User: The target is Mth938-like domain-containing protein, from Hyphomicrobiales.

Target sequence: MSHRGSILALPSGIRAITLDNITDIDAALIDLALAEPAGLDILIIGSGAQLTPISLTHKNKLKAAGVGCETMATGAAVRTYNLLTDEGRRAGALLIAVA

Starting nanobody: EVQLVESGGGLVQPGGSLRLSCAASGGTFNSITVGWFRQAPGKEREFVAAINGSDGSTAYADSVKGRFTISADNSKNTAYLQMNSLKPEDTAVYYCAKKGQGRPNDWGQGTLVTVSS

The two are predicted to dock like this:
Amino acid sequence: MSHRGSILALPSGIRAITLDNITDIDAALIDLALAEPAGLDILIIGSGAQLTPISLTHKNKLKAAGVGCETMATGAAVRTYNLLTDEGRRAGALLIAVA
Amino acid sequence: EVQLVESGGGLVQPGGSLRLSCAASGGTFNSITVGWFRQAPGKEREFVAAINGSDGSTAYADSVKGRFTISADNSKNTAYLQMNSLKPEDTAVYYCAKKGQGRPNDWGQGTLVTVSS
């Protein structure tokens, strides 16, 4: 069990998710981020302790919807997300918990 | 600033087809991303499809993939949503919006699609 749960943080709110591995992202999570009422400029992906790329299918879906996507280890993702939100960017984060 | 107006909604039987239009004024589609969204009575607005104006790539919500096709015609400054194999659960008011238009006052009136026998 992860010591901190995985989360999806969006401008509309933060929610806990049960995703333990970045390879288990389903289309429903991506669709939820894309439905964000105020829009979304970038989705930061924290893939866990180590950088693990998201699938090309998900990456292309985000790009086609005009949402930037950057993947990094979760610790870096948290720092990047906080920086972007402090700058007033419409940023989201999908953060896989680290053990 | 590009302004977008939806049209083409109507009443259609299950299994039928309908094409929605999203017409732009005050600019072109060449550099913007256009999305379709829908809201059924009593439900949250949800993502349907998007087309990236810079490279023509498309994205679809899982619930419509394979049935709906988004396209753009830059000579007419219009995006289209071709909806095939329509189901009663596709009944909703459909909205088009450019990236960043998500505040309540930014949405147009939409176009109503009713799928019913």

All structures and binding effects here are computed estimates that experiments have yet to confirm.

In the first round, consider nanobody replacements N52->Q, S57->T and R103->G, numbered sequentially. N52 hydrogen-bonds to target K63's backbone and packs against A64; S57 and R103 graze target A64 and P37. Do they raise, lower or preserve predicted binding?

Reply: They lower it sharply. No reliable pose emerges, and the individual effects cannot be separated.

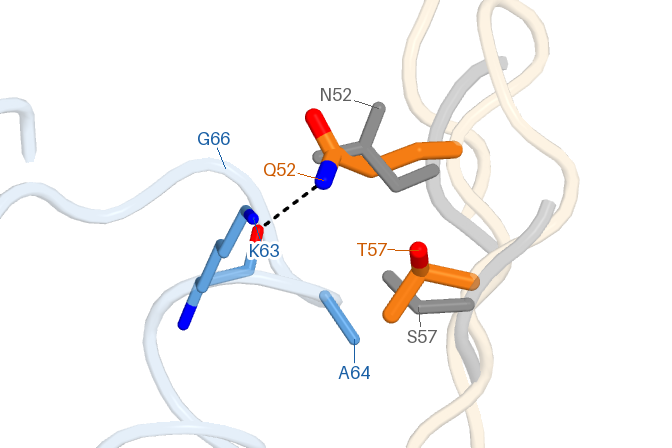
N52->Q and S57->T near target K63, A64 and G66, with old side chains gray, new ones orange and target residues blue. Here and below, any dashes link polar atoms that lie close in one sampled model; a bond that most other predictions lack is treated as absent in the text.

User: Next come I51->S, D55->K and G100->P. D55 forms a salt bridge with target K63, while I51 and G100 brush target A64 and A38. Is this a poorer predicted binder than the parent sequence, the best so far?

Reply: Yes, poorer, with no dependable pose. Lysine may repel target K63, though either other replacement could contribute.

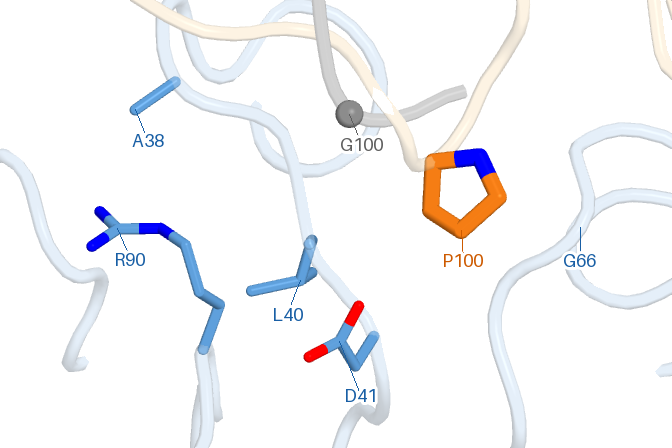
G100->P near target A38, L40, D41, G66 and R90.

User: T33, in CDR1, rests against target A65. Is the T33->I variant predicted to bind more tightly?

Reply: Yes, more tightly, and it becomes the parent sequence. I33 still packs on target A65, and K99 gains a hydrogen bond to target L40's backbone, although N52 and D55 lose their bonds to target K63. Nonpolar isoleucine probably suits alanine's methyl group better than threonine does.

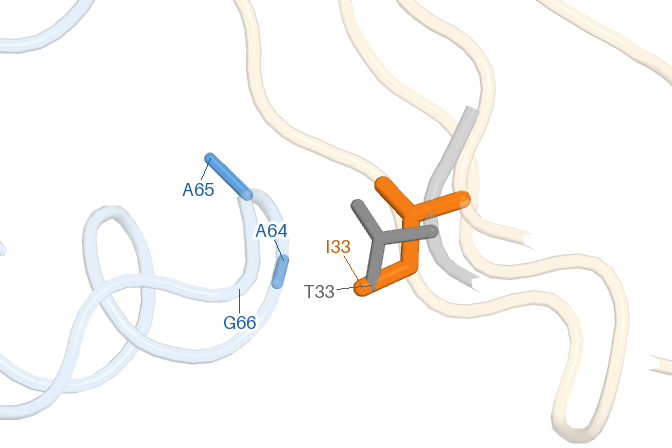
T33->I beside target A64, A65 and G66.

User: G102 and R103, in CDR3, skim target P37 and A38. True or false: G102->N with R103->T would boost predicted affinity.

Reply: False; it goes down. N102 only grazes target A38 and T103 has no lasting contact, so little seems to offset the lost arginine and glycine's flexibility.

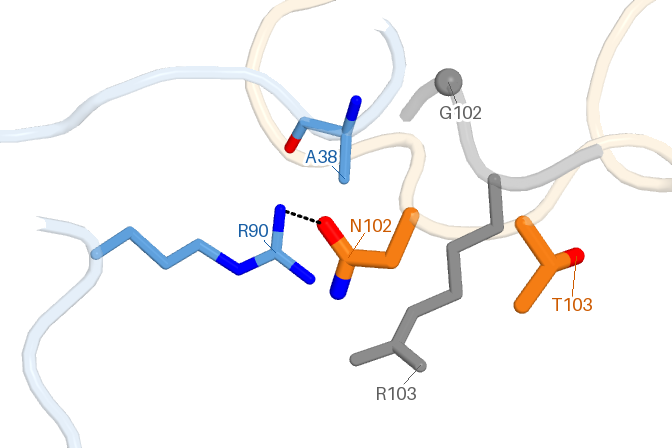
G102->N and R103->T near target A38 and R90, with the old binder laid onto the new pose.

User: Consider N52->D, K99->R and Q101->L. K99 bonds to target L40's backbone and packs on G66; N52 and Q101 brush target A64 and P37. What happens to predicted binding?

Reply: It falls. R99 bonds to target L34's backbone instead, D52 grazes target K63 and A64, and L101 grazes target R90. D55 regains its salt bridge and G102's backbone bonds to target R90, but these may not make up for position 99's lost contacts.

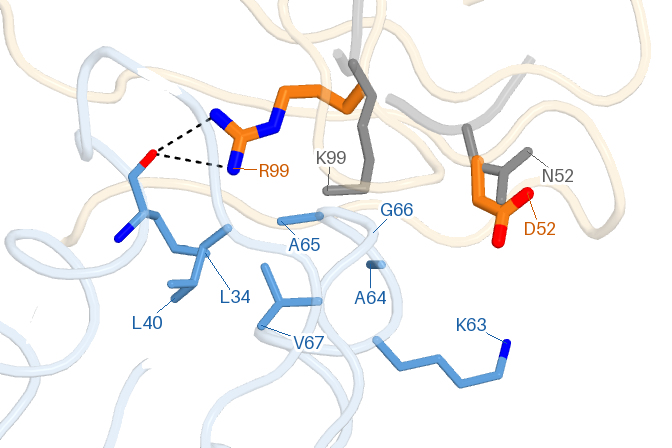
K99->R and N52->D among target L34, L40 and K63 through V67.

User: Is S57->T, K99->R and G102->Q a poorer predicted binder? K99 holds target L40 and G66, S57 skims target A64, and G102 skims target P37 and A38.

Reply: Yes, poorer, despite a new salt bridge from D62 to target K61. T57 and Q102 make only glancing contact. R99 again trades target L40 and G66 for L34, possibly an unfavorable exchange.

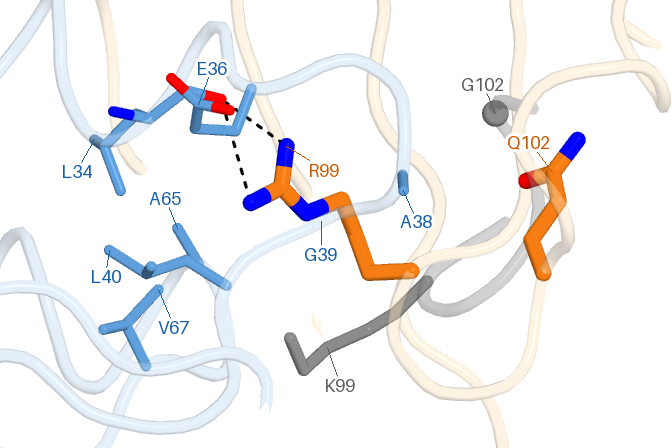
K99->R and G102->Q near target L34, E36, A38, L40 and A65.

User: Does G102->N alone, at that light contact with target P37 and A38, tighten predicted binding?

Reply: No, it weakens it greatly, leaving no trustworthy pose. So light a contact explains little; perhaps this version of the loop needs glycine's flexibility.

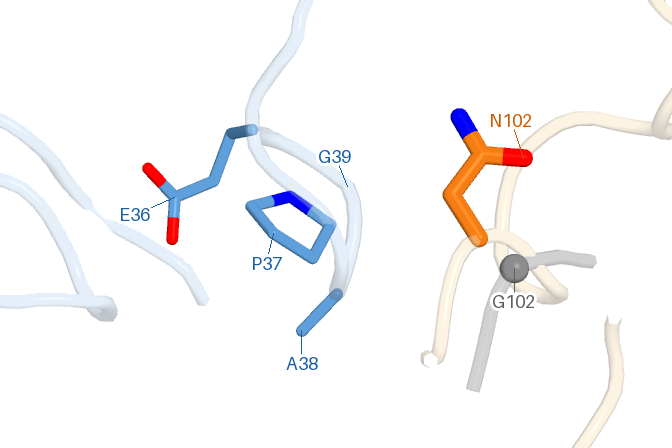
G102->N beside target E36 through G39.

User: I33 packs on target A65, while G102 and R103 brush target P37 and A38. True or false: I33->R, G102->W and R103->L would boost predicted affinity.

Reply: False; it plunges, and the pose is uncertain. Charge against nonpolar target A65 or tryptophan's bulk in the loop could be responsible.

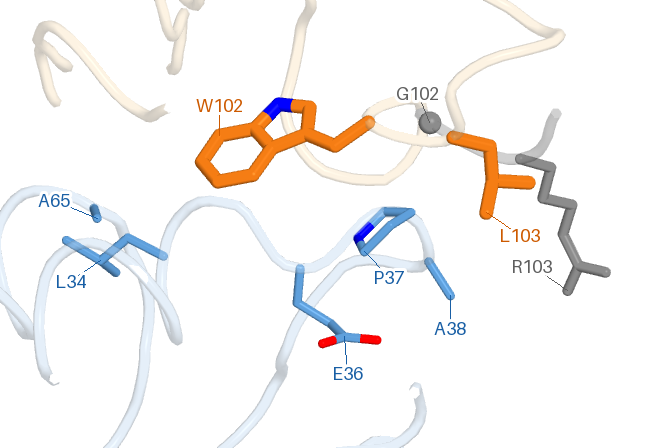
G102->W and R103->L near target L34, E36, P37, A38 and A65.

User: Consider I33->F, T58->V and A59->I. I33 and A59 pack on target A65 and K61, and T58 grazes target A64. How does predicted binding respond?

Reply: It drops steeply, with no convincing pose. Larger side chains at 33 and 59 may crowd the target's helix, but neither is tested alone.

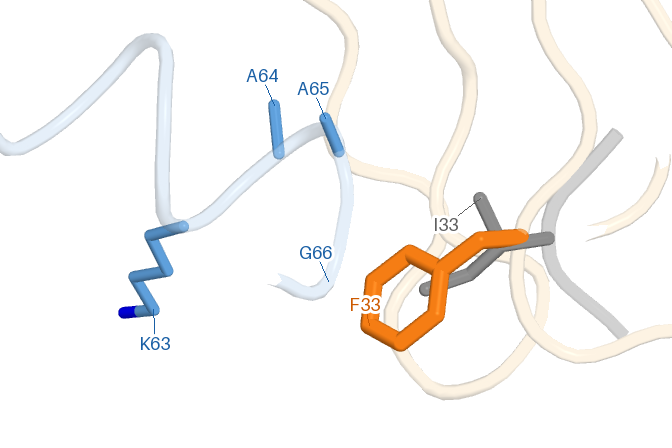
I33->F beside target K63 through G66.

User: N52 lightly touches target A64, and G102 target P37 and A38. Is N52->D with G102->N a poorer predicted binder?

Reply: Yes, poorer. N102 packs on target A38, D52 grazes target K63 and A64, and D55 regains its salt bridge. Those contacts don't explain the decline, though it is milder than with G102->N alone.

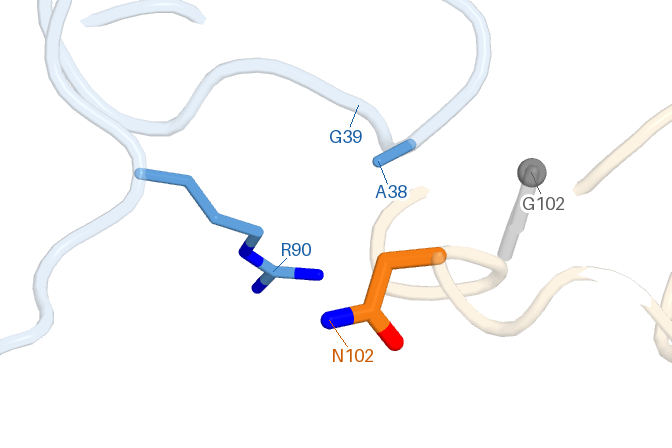
G102->N near target A38, G39 and R90, with the old binder laid onto the new pose.

User: K99 contacts target L40 and G66, while N105 has no stable partner. Is K99->R with N105->Y predicted to bind more tightly?

Reply: Yes, more tightly, making this the parent sequence. R99 keeps the bond to target L40's backbone and forms a salt bridge with D41. Y105 bonds backbone to backbone with target A38, and both new residues pack on target G39. I33 also reaches target G66, and N52 recovers its original contacts. Since R99 previously went to target L34, tyrosine may help seat the loop so that arginine meets the acidic D41.

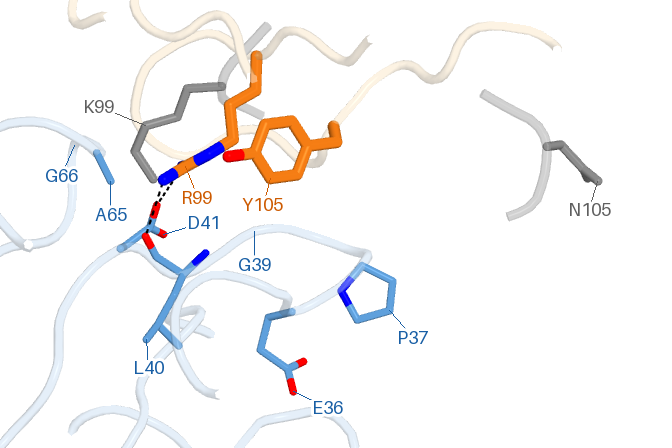
K99->R and N105->Y near target E36, P37, G39, L40, D41, A65 and G66.

User: N52 contacts target K63 and A64, A59 target K61, and R99 target G39, L40 and D41. True or false: N52->F, A59->W and R99->Q would boost predicted affinity.

Reply: False; it falls heavily, without a credible pose. Glutamine cannot form the salt bridge, and the aromatic rings may crowd the target's helix.

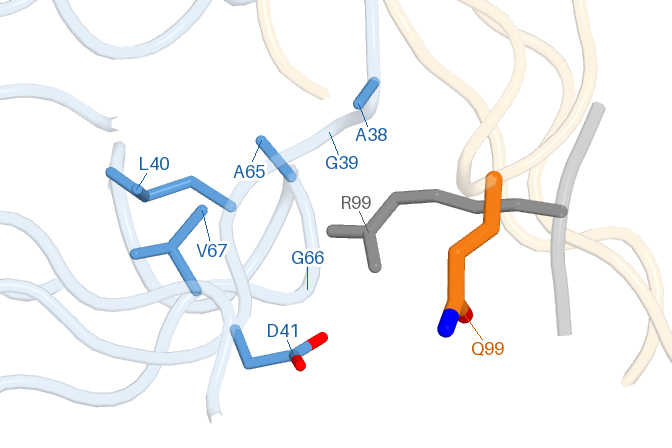
R99->Q near target A38 through D41 and A65 through V67, with the variant laid onto the earlier design's pose.

User: Consider I51->A, G102->N and P104->E. I51 brushes target A64, G102's backbone bonds to target R90, and P104 packs on target A38 and R90. Does predicted binding rise, fall or hold?

Reply: It falls a long way. All three new residues merely graze the target. D62 pairs with target K61, but R99 loses its packing on target G39 and Y105 its bond to target A38. Proline's rigidity may have been organizing CDR3.

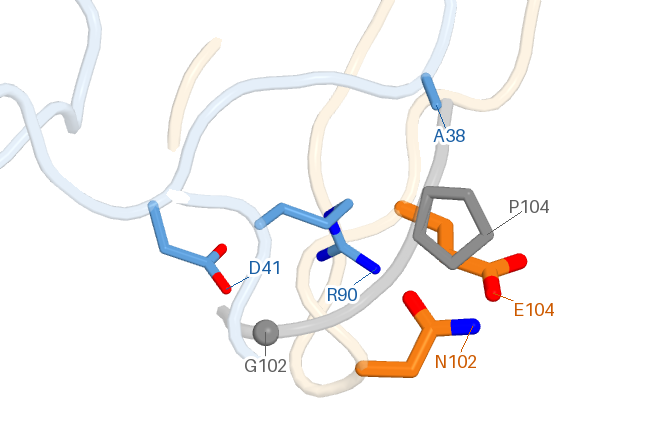
P104->E and G102->N near target A38, D41 and R90.

User: N52 bonds to target K63's backbone and packs on A64; G102 bonds to target R90. Is N52->D with G102->F a poorer predicted binder?

Reply: No, about equivalent, so the parent sequence stays. D52 forms a salt bridge with target K63, and F102 keeps the backbone bond while packing on target D41 and R89. S57 bonds to target K63, but positions 52 and 57 stop packing on A64, so gains and losses may cancel.

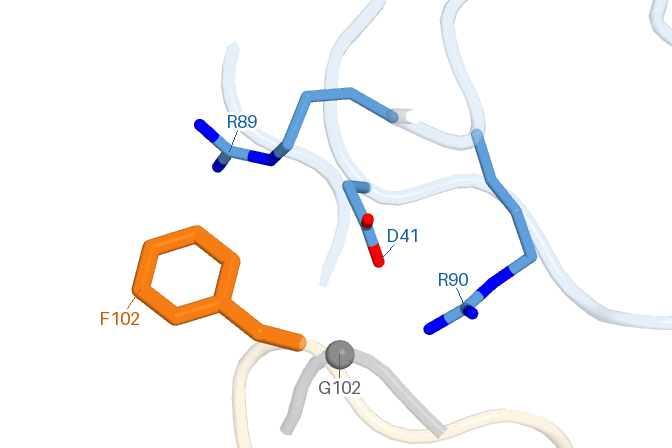
G102->F beside target D41, R89 and R90.

User: Is N52->D, G102->N and R103->T predicted to bind more tightly? N52 and G102 have those same contacts, and R103 skims target A38 and R90.

Reply: Yes, more tightly, and all three carry forward. D52 pairs with target K63 while still packing on A64, N102 hydrogen-bonds to target R89, and T103 grazes target A38 and D41. R99 gains a bond to target G66's backbone, though its packing on G39 and that of S57 on target A64 disappear. Adding an acid and removing an arginine plausibly suits these basic target residues. Each replacement appeared in earlier losing variants, so context seems to matter.

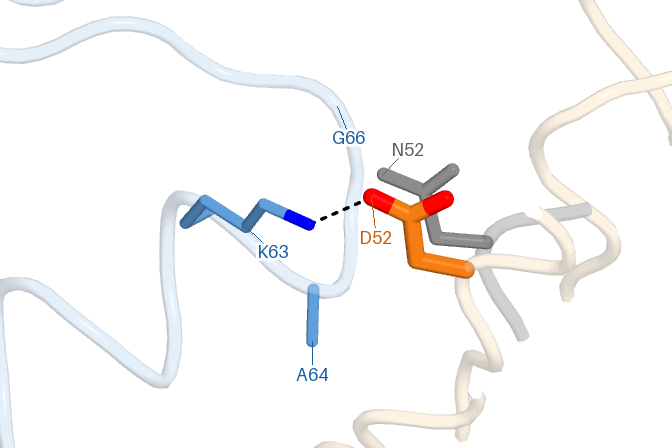
N52->D beside target K63, A64 and G66.

User: N30 has no persistent target contact, and Q101 brushes target G66. True or false: N30->S with Q101->L would boost predicted affinity.

Reply: False; it stays about level, and neither is kept. S30 finds no partner either, and L101 packs on target G66, perhaps too small a surface to matter.

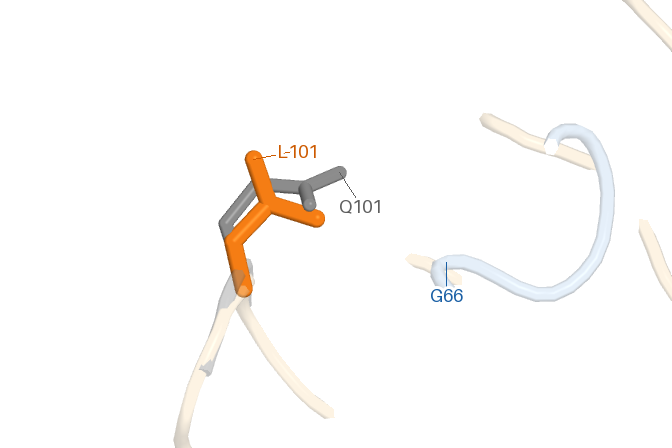
Q101->L beside target G66.

User: Consider Y105->V. Y105 packs on target A38 and G39 and bonds to A38's backbone. Does this raise, lower or preserve predicted binding?

Reply: It lowers it drastically, and no reliable pose remains. Valine has the same backbone bonding groups, so the ring's broad cover of this target loop is probably what counts.

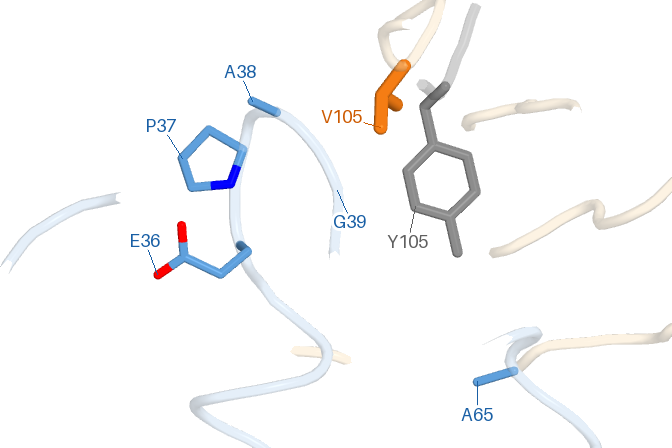
Y105->V near target E36 through G39 and A65.

User: S31 lacks a steady partner, and Q101 grazes target G66. Is S31->G with Q101->L a poorer predicted binder?

Reply: No, roughly equivalent, and the parent sequence stands. G31 makes no lasting contact, and L101 again packs on target G66 to little apparent effect.

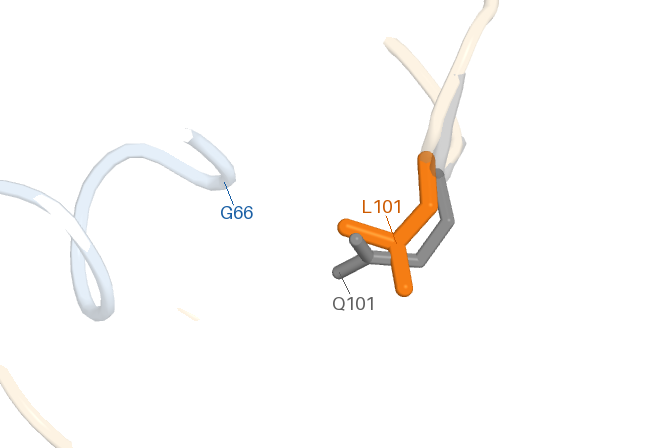
Q101->L next to target G66.

User: S54 skims target K63, and A59 packs on target K61. Does S54->M with A59->G tighten predicted binding?

Reply: No, it loosens it. M54 has no steady contact, G59 only brushes target K61 and A64, and D52 stops packing on A64, although F47 now reaches target K61. Losing alanine's methyl group may slacken the fit.

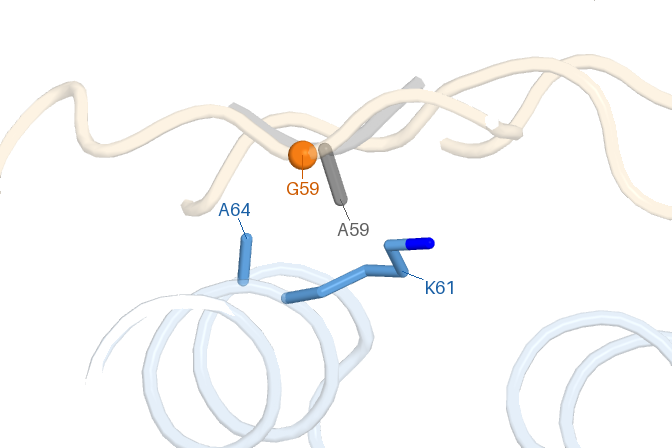
A59->G near target K61 and A64.

User: Which design is best overall?

Reply: The one carrying T33->I, N52->D, K99->R, G102->N, R103->T and N105->Y. Its predicted binding is far better than the start's, with moderate confidence in the interface.

Final sequence: EVQLVESGGGLVQPGGSLRLSCAASGGTFNSIIVGWFRQAPGKEREFVAAIDGSDGSTAYADSVKGRFTISADNSKNTAYLQMNSLKPEDTAVYYCAKRGQNTPYDWGQGTLVTVSS

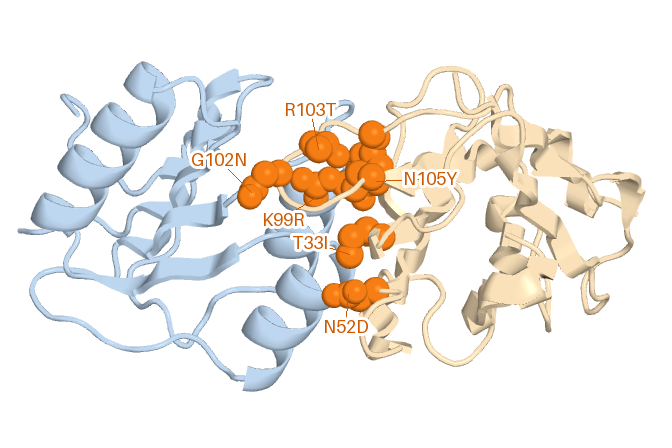
The final complex, with the target pale blue, the binder pale orange and side chains that differ from the start as orange spheres.

User: What does this target want from a binder?

Reply: Against the target's K61 to A65 helix, the predictions favor nonpolar I33, small A50 and A59, and acidic D52 and D55 facing target K63. Along the target's P37 to D41 loop, they favor aromatic Y105 over A38 and G39, with R99 reaching D41 and nearby backbone. N102 bonds to target R89, and P104 packs on R90. Framework F37, F47, Y60, D62 and W107 complete the modelled interface.

The clearest support is for isoleucine at 33 and tyrosine at 105, each tested by a single replacement. The predictions disfavor valine at 105, and asparagine at 102 without its accompanying changes. From combined replacements only, they also caution against charged or aromatic residues at 33, bulk or glycine at 59, lysine at 55, and losing R99 or P104.